The surface this binder covers on its target, a carrier domain-containing protein, is a largely hydrophobic helical face bordered by loops and a few acidic side chains. The binder is a 94-residue minibinder that meets it with its second and third helices. All structures and outcomes here are computed, and none comes from an experiment.

Target: MNKGPVTDEAICQIIGSVIPKAAARGGITPDMDLRADLGIDSLALMSIVFVLEEQVGIDAFSKVEQFVGAEAVSDIIDIVRQS

Starting binder: PSAGEREADEIMYRYKDKLVDLIDELKAVKLAAAAGKLSEEAVEEKVRQIVRRIMLIMVEIHKQLMAVAAENDEEFFQKIEAKQTKKIEEIVFN

Predicted complex (target, then binder):
Amino acid sequence: MNKGPVTDEAICQIIGSVIPKAAARGGITPDMDLRADLGIDSLALMSIVFVLEEQVGIDAFSKVEQFVGAEAVSDIIDIVRQS
Amino acid sequence: PSAGEREADEIMYRYKDKLVDLIDELKAVKLAAAAGKLSEEAVEEKVRQIVRRIMLIMVEIHKQLMAVAAENDEEFFQKIEAKQTKKIEEIVFN
């Protein structure tokens, strides 16, 4: 679903790809809490970082501390857009 | 322990030695830096490369645990995630 610059929808799809399908069933929105709503912890966050580097082409590994500190889906989006 | 719990423990056992080896590499880099054998630039690059290798192992562990989760329930996944996350945090954030 990437069409040049990364979209919010593409980032949400990447986040959904690292969690069980049951947890992603209702869709993913920017205001959702990573841990409380989606069950995303440091292990899943590292997978998000990896997929972001591979599919989006940003240097996400250099920003790992920012990703670990993220609380909501919108925080992930903000980190990606800072590059 | 359930069959899913045993499978998750096998995954962690599979990668434990690789993680320990990477910790030993970090220790070696710190010793070389303290002995004045590496510039600050070389230390930063070596640490970055070792951390990236650790992260790739974490990704592989996550993929394999997700496969186990597909066979089990949410309570199992949360239990295993808490255990593995604590261990990984000790490695990544020294």
């Amino acid at each position: 679903m990437n069409k040049g610059p990364v979209t919010d929808e593409a980032i949400c799809q990447i986040i959904g790809s690292v969690i069980p399908k049951a947890a992603a069933r209702g869709g993913i929105t920017p205001d959702m809490d990573l841990r409380a709503d989606l069950g995303i912890d440091s292990l899943a966050l590292m997978s998000i970082v990896f997929v972001l580097e591979e599919q989006v082409g940003i240097d996400a590994f250099s920003k790992v501390e920012q990703f670990v500190g993220a609380e909501a889906v919108s925080d992930i989006i903000d980190i990606v857009r800072q590059s | 322990p359930s069959a899913g719990e045993r499978e998750a423990d096998e995954i962690m056992y599979r990668y434990k030695d690789k993680l320990v080896d990477l910790i030993d590499e970090l220790k070696a880099v710190k010793l070389a830096a303290a002995a004045g054998k590496l510039s600050e630039e070389a230390v930063e690059e070596k640490v970055r490369q070792i951390v990236r290798r650790i992260m790739l192992i974490m990704v592989e562990i996550h993929k394999q645990l997700m496969a186990v989760a597909a066979e089990n329930d949410e309570e199992f996944f949360q239990k295993i995630e808490a255990k593995q996350t604590k261990k990984i945090e000790e490695i990544v954030f020294n």

At the start, the binder's helix 2 lays M55, L56, M58 and V59 across the target's L43, M46, F50 and F61. Binder R52 forms a salt bridge with target E53, and binder H62 hydrogen-bonds to target S47 and the backbone of target V18. Helix 3 runs past the target's D41, S42 and L43 and reaches its V68.

The first mutant, G4A/E89D, is predicted to bind better than the start and becomes the best design so far. Binder D89 keeps the glutamate's hydrogen bond to target S42 but no longer lies against that residue, and a shorter acid may hold the bond with less loss of freedom. Binder A4 has no steady target contact, though alanine suits a helix better than glycine does. Either substitution could be responsible.

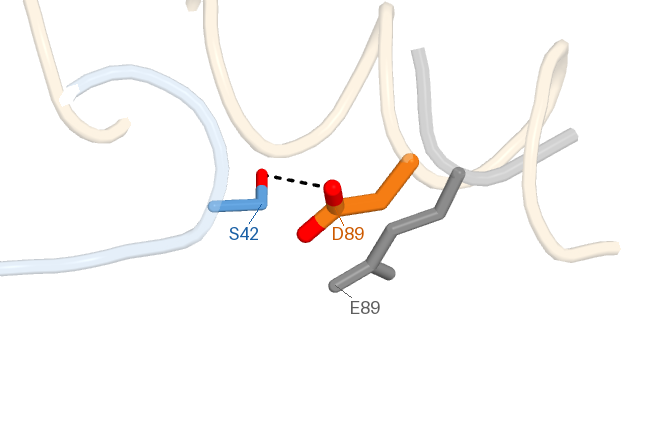
E89D beside target S42, with the old side chain in gray, the new one in orange and target residues in blue. Only one of the repeated predictions is pictured each time, with dashes for its possible hydrogen bonds; some don't hold up in repeat predictions, and the text doesn't count them.

A82W/I88F comes out far behind in the prediction, with no reliable placement on the target. Binder A82 only grazes target D41, while I88 rests on target L43. Two large rings may be more than this side of helix 3 can accommodate.

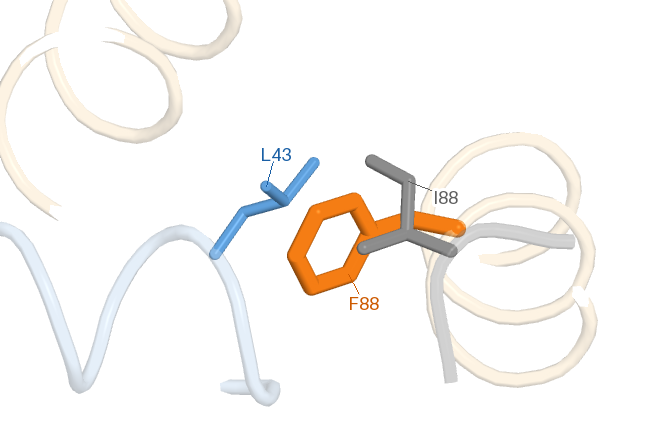
I88F next to target L43.

I88V on its own is expected to help, and it is carried forward. The binder's valine touches target L43 just as isoleucine does, with one carbon fewer. The contacts do not explain the gain, but a snug space that prefers a small hydrophobic group would.

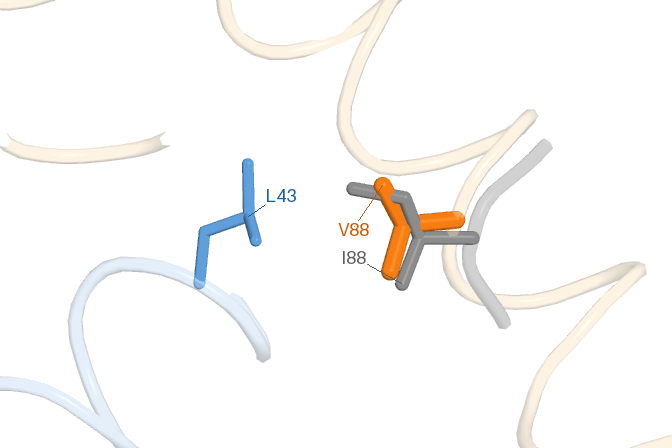
I88V next to target L43.

With R48L/L56A/T85M, the binder is predicted to bind much worse, and no dependable complex emerges. In the best design so far, R48 lies on target F61, L56 covers target F50, and T85 hydrogen-bonds to target D41 while touching S42 and L43. Methionine cannot replace that hydroxyl and alanine offers less cover, so there are several plausible causes.

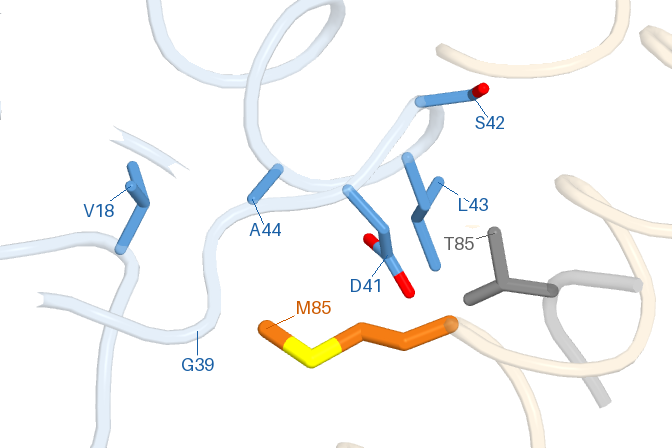
T85M among target V18, G39, D41, S42, L43 and A44.

E74Y/Q78R/A82S comes out level in the prediction and is not kept. Binder position 74 trades contacts with target P20 and A22 for contact with A23 and a hydrogen bond to the L38 backbone. Binder R78 bonds to the backbone of target R35 and A36, while S82 still only skims target D41. New bonds at this rim bring no net gain, perhaps because water serves those groups equally well.

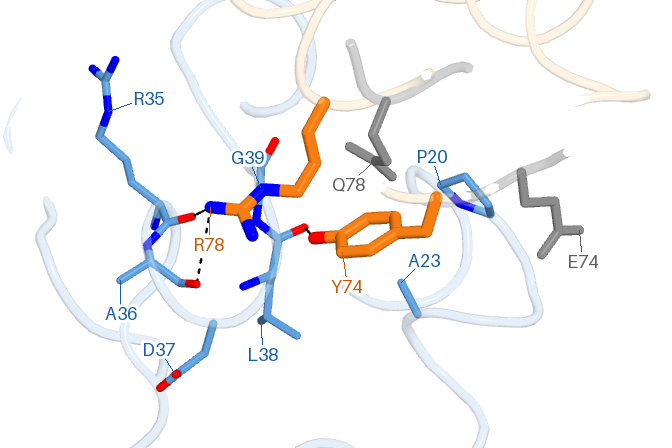
E74Y and Q78R near target P20, A23 and the stretch from R35 to G39.

The prediction puts R48Y/E81M ahead, making it the best design so far. Binder Y48 takes over the arginine's place on target F61, pairing one aromatic ring with another. Binder E81 sits close to the like charge of target D41, whereas M81 is neutral and only brushes D41 and L43. Both better ring packing and relief of repulsion are reasonable explanations.

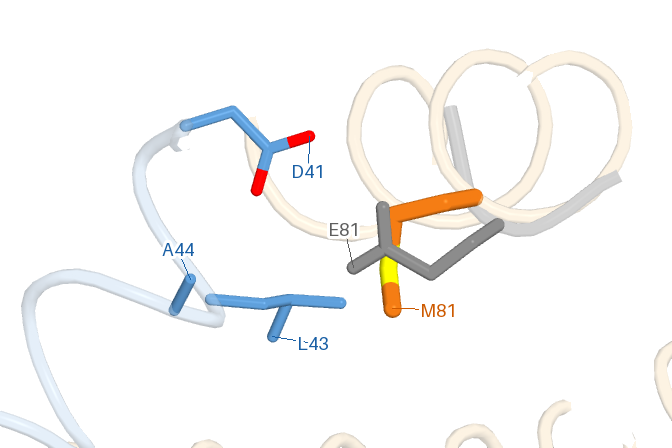
E81M beside target D41, L43 and A44.

Y48R/A82R/T85M is expected to hurt badly, and the model cannot settle on a bound position. Arginine at binder position 48 is compatible with the earlier complexes, which shifts suspicion to the other two substitutions. Binder position 82 has no steady contact to lose, but T85M again removes the hydroxyl that bonds to target D41 and adds length beside target L43.

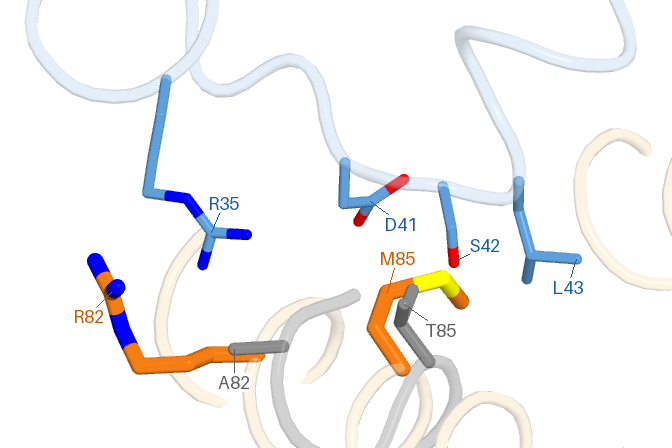
T85M and A82R near target R35, D41, S42 and L43.

V51G/A70G/F77H is predicted to bind better, and all three substitutions are retained. Binder G51 nearly gives up the valine's contact with target F61, G70 stays clear of the target, and H77 keeps a ring on target P20. Meanwhile, binder Y48 gains a hydrogen bond to target D59. Removing the valine may let the tyrosine settle differently, though this mutant does not isolate that effect.

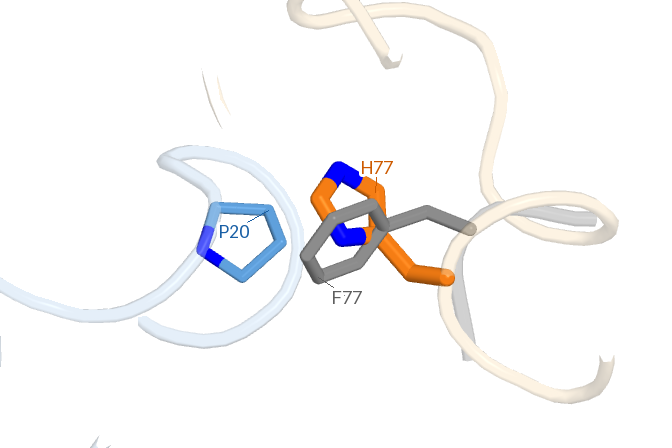
F77H against target P20.

Y48H/V59E/T85R falls far behind in the prediction and has no trustworthy docked structure. It replaces the binder tyrosine that reaches target D59 and F61, puts an acid where binder V59 meets target M46 and F50, and swaps binder T85 for a long cation. Arginine might seem a natural partner for target D41, but any such benefit fails to rescue this combination.

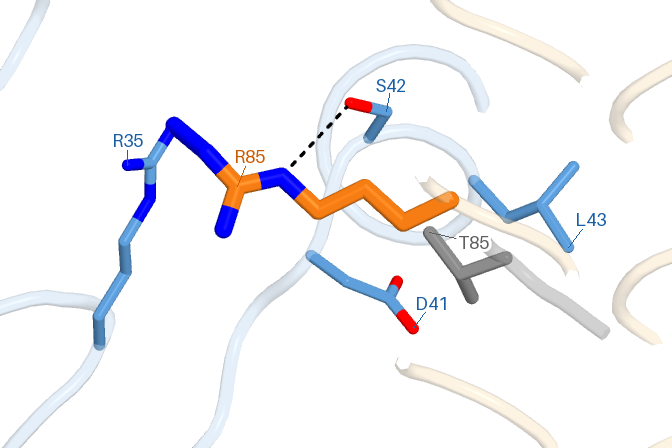
T85R near target R35, D41, S42 and L43.

For H62L/H77L, much worse binding is predicted, again without a well-defined complex. Binder H62 fits among target V18, L43, A44 and S47, hydrogen-bonding to the V18 backbone and to S47. Leucine can offer similar bulk but neither bond, which probably leaves polar groups without partners. The binder also loses its ring on target P20.

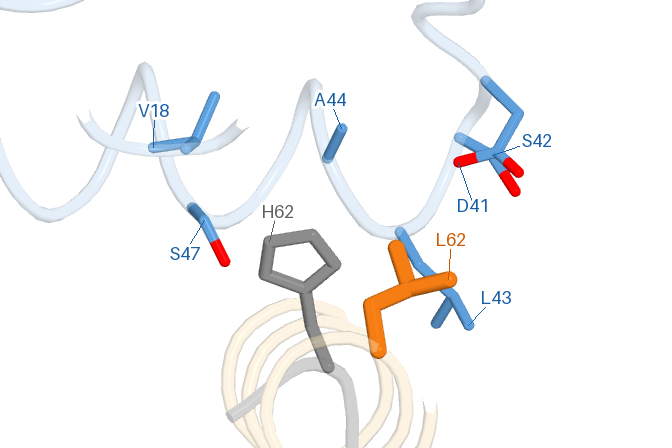
H62L among target V18, D41, S42, L43, A44 and S47, with the mutant overlaid on the earlier design's pose.

V59D/F93N is also expected to hurt severely, and its position on the target is uncertain. Both substitutions make a hydrophobic contact polar: binder V59 lies on target M46 and F50, and binder F93 on target V68. Stripping water from an aspartate to bury it against methionine and phenylalanine is likely to be especially costly.

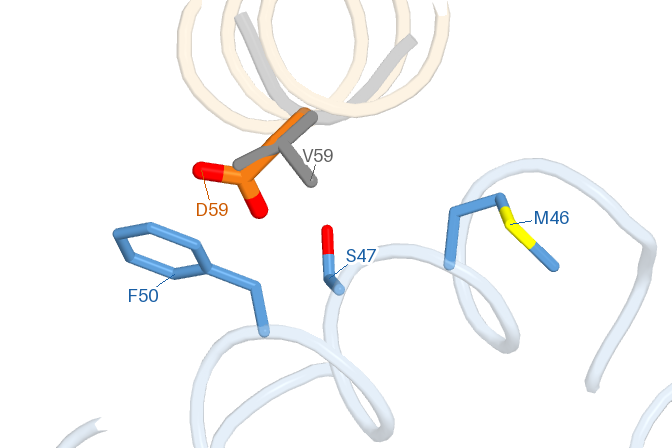
V59D by target M46, S47 and F50, with the mutant overlaid on the earlier design's pose.

The single substitution V88F is predicted to bind worse. The binder's phenylalanine still touches target L43, but binder V59 loses its contact with target M46, as though the ring were nudging helix 2 out of place. Together with the gain from I88V, this suggests that smaller hydrophobic side chains suit position 88.

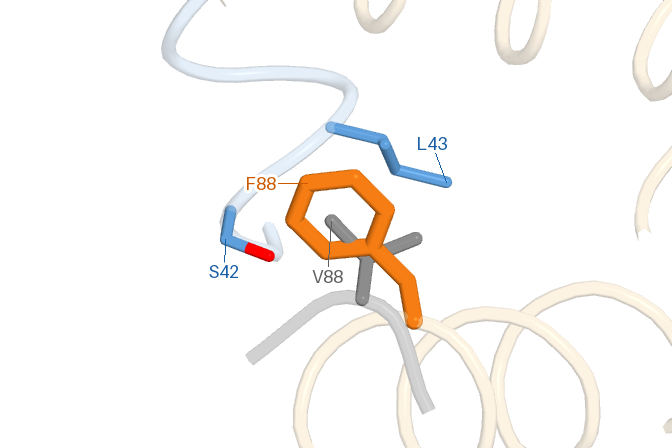
V88F beside target S42 and L43.

H62L/L65H/M81N comes out a long way behind in the prediction, lacking any convincing bound arrangement. Binder L65 and M81 have only glancing contacts with target L43 to lose, plus D41 in the methionine's case. The likelier cause is the repeated removal of the hydrogen bonds from binder H62, for which a histidine one turn away does not appear to compensate.

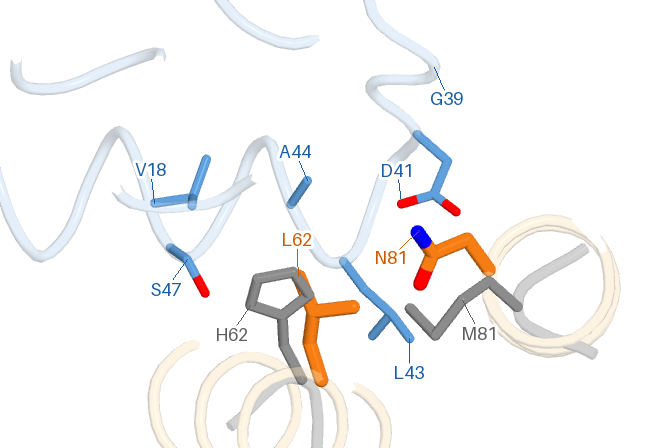
H62L and M81N near target V18, G39, D41, L43, A44 and S47, with the mutant overlaid on the earlier design's pose.

G51A/V59I is predicted to bind far worse, although it adds just two methyl groups. Binder A51 still only grazes target F61, and I59 still meets target M46 and F50. The losses appear elsewhere along helix 2: Y48 drops its bond to target D59, M55 leaves target V49, and H62 no longer nestles against target S47. Extra bulk at either site may lift a closely seated helix.

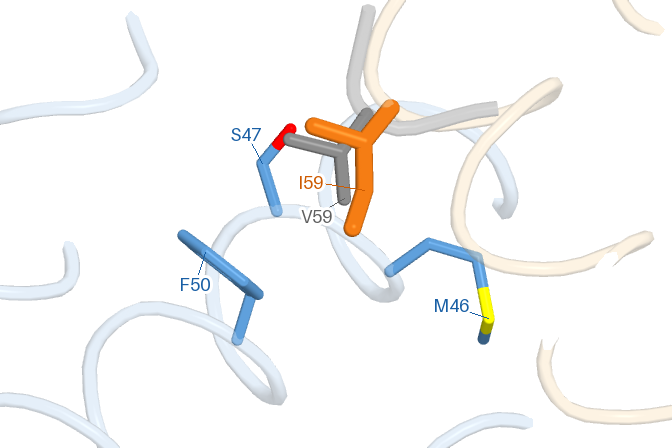
V59I against target M46, S47 and F50.

A33G/H77Y/A82D comes out ahead in the prediction and takes over as the best design so far. Binder Y77 stays on target P20, where a broader ring may cover the proline better. Neither G33 nor D82 of the binder makes a steady target contact, so the contacts leave the source of the gain open.

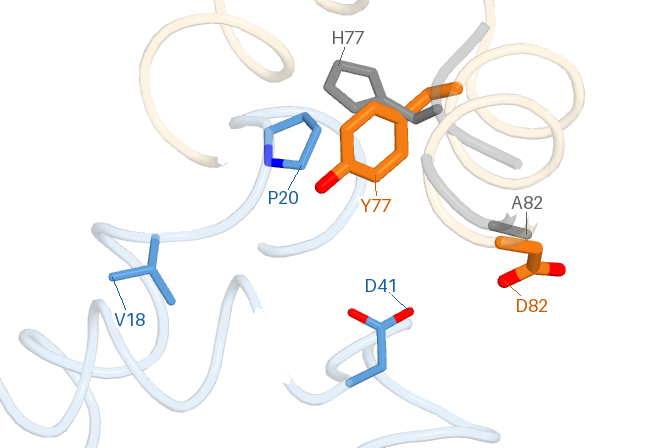
H77Y and A82D near target V18, P20 and D41.

E74D/D82M is expected to hurt. Binder position 74 shifts from a faint contact with target A23 to one with A22, M82 just reaches target D41, and binder T85 picks up contact with target L43. These small differences do not account for the setback.

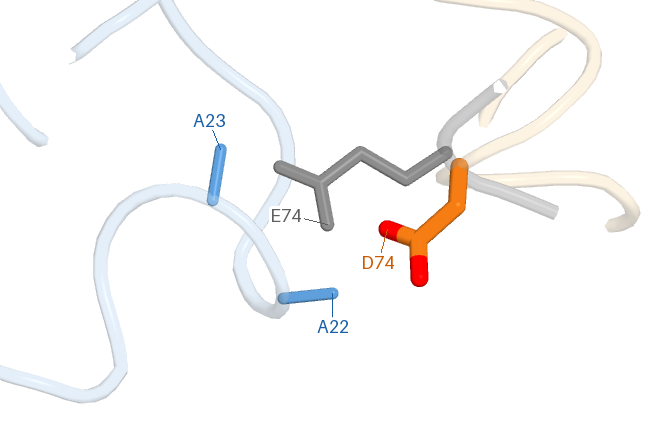
E74D near target A22 and A23.

Despite its drastic substitutions, M55G/L56R/F93G is predicted to bind about as well as the best design so far, which stays in place. Binder G55 gives up the methionine's packing on target M46, V49 and F61, and G93 leaves target V68. Binder R56 still lies on target F50, presumably through its aliphatic stem. New contacts may offset the losses: binder R52 forms a salt bridge with target D59, binder Y48 reaches target S62, and binder V59 touches target S47.

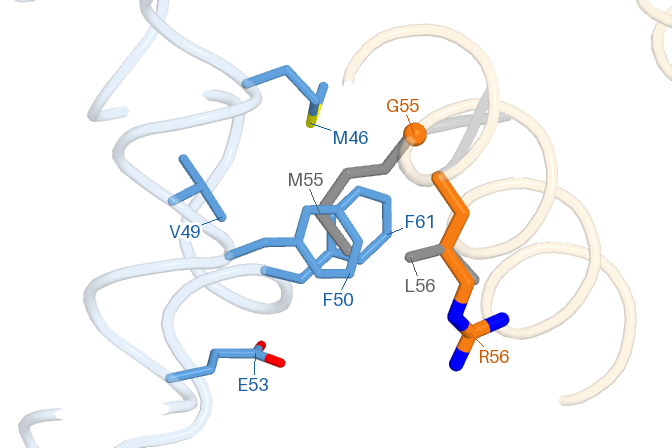
M55G and L56R over target M46, V49, F50, E53 and F61.

L65V/Y77F makes no real difference to the prediction and is not adopted. Binder V65 withdraws from target L43, while F77 keeps the contact with target P20, suggesting that the tyrosine hydroxyl is dispensable. Binder E74 and Q78 gain bonds to the backbone of target A23 and G39, respectively, possibly balancing the loss of the bond from binder T85 to target D41.

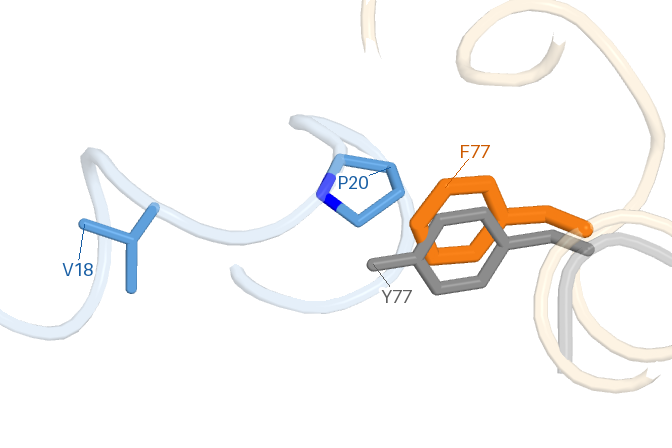
Y77F beside target V18 and P20.

The best design overall is therefore the one reached with A33G/H77Y/A82D. It differs from the start by G4A/A33G/R48Y/V51G/A70G/F77Y/E81M/A82D/I88V/E89D and is predicted to bind far better, with a confidently modelled interface.

Final binder: PSAAEREADEIMYRYKDKLVDLIDELKAVKLAGAAGKLSEEAVEEKVYQIGRRIMLIMVEIHKQLMAVAGENDEEFYQKIMDKQTKKVDEIVFN

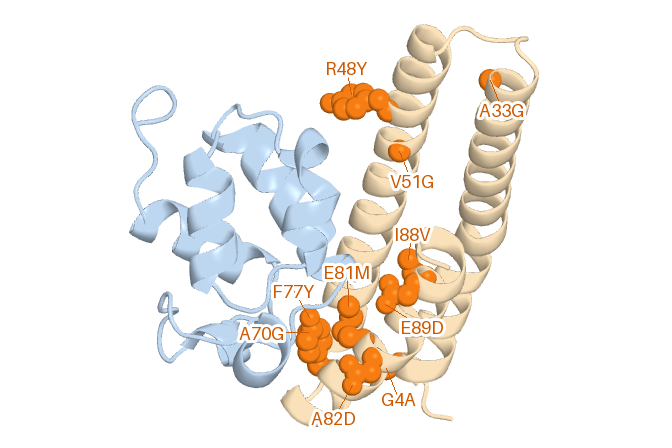
The final complex, with the target in pale blue, the binder in pale orange and side chains that differ from the start as orange spheres.

For this target, the predictions favor a closely seated helix 2 with a compact hydrophobic side chain at binder position 59, over target M46 and F50, and histidine at 62, bonding to target V18 and S47. Every mutant that changes either is predicted to bind far worse, though always with other substitutions present. Binder M58 covers target L43 and M46, and R52 pairs with target E53, but neither is tested. The leading design combines tyrosine at 48, on target F61 and D59, with glycine at 51. Binder M55 and F93 appear replaceable in at least one combination.

On the binder's helix 3, the predictions favor a ring at 77 against target P20, a neutral residue at 81 and threonine at 85 beside target D41, valine at 88 against target L43, and a short acid at 89 for target S42. Of these, only the valine is established by a single substitution. They argue against acids or added bulk at 59, leucine at 62, long side chains at 82 and 85, and an aromatic ring at 88, and they show no net reward for extra hydrogen bonds to the target's outlying loops.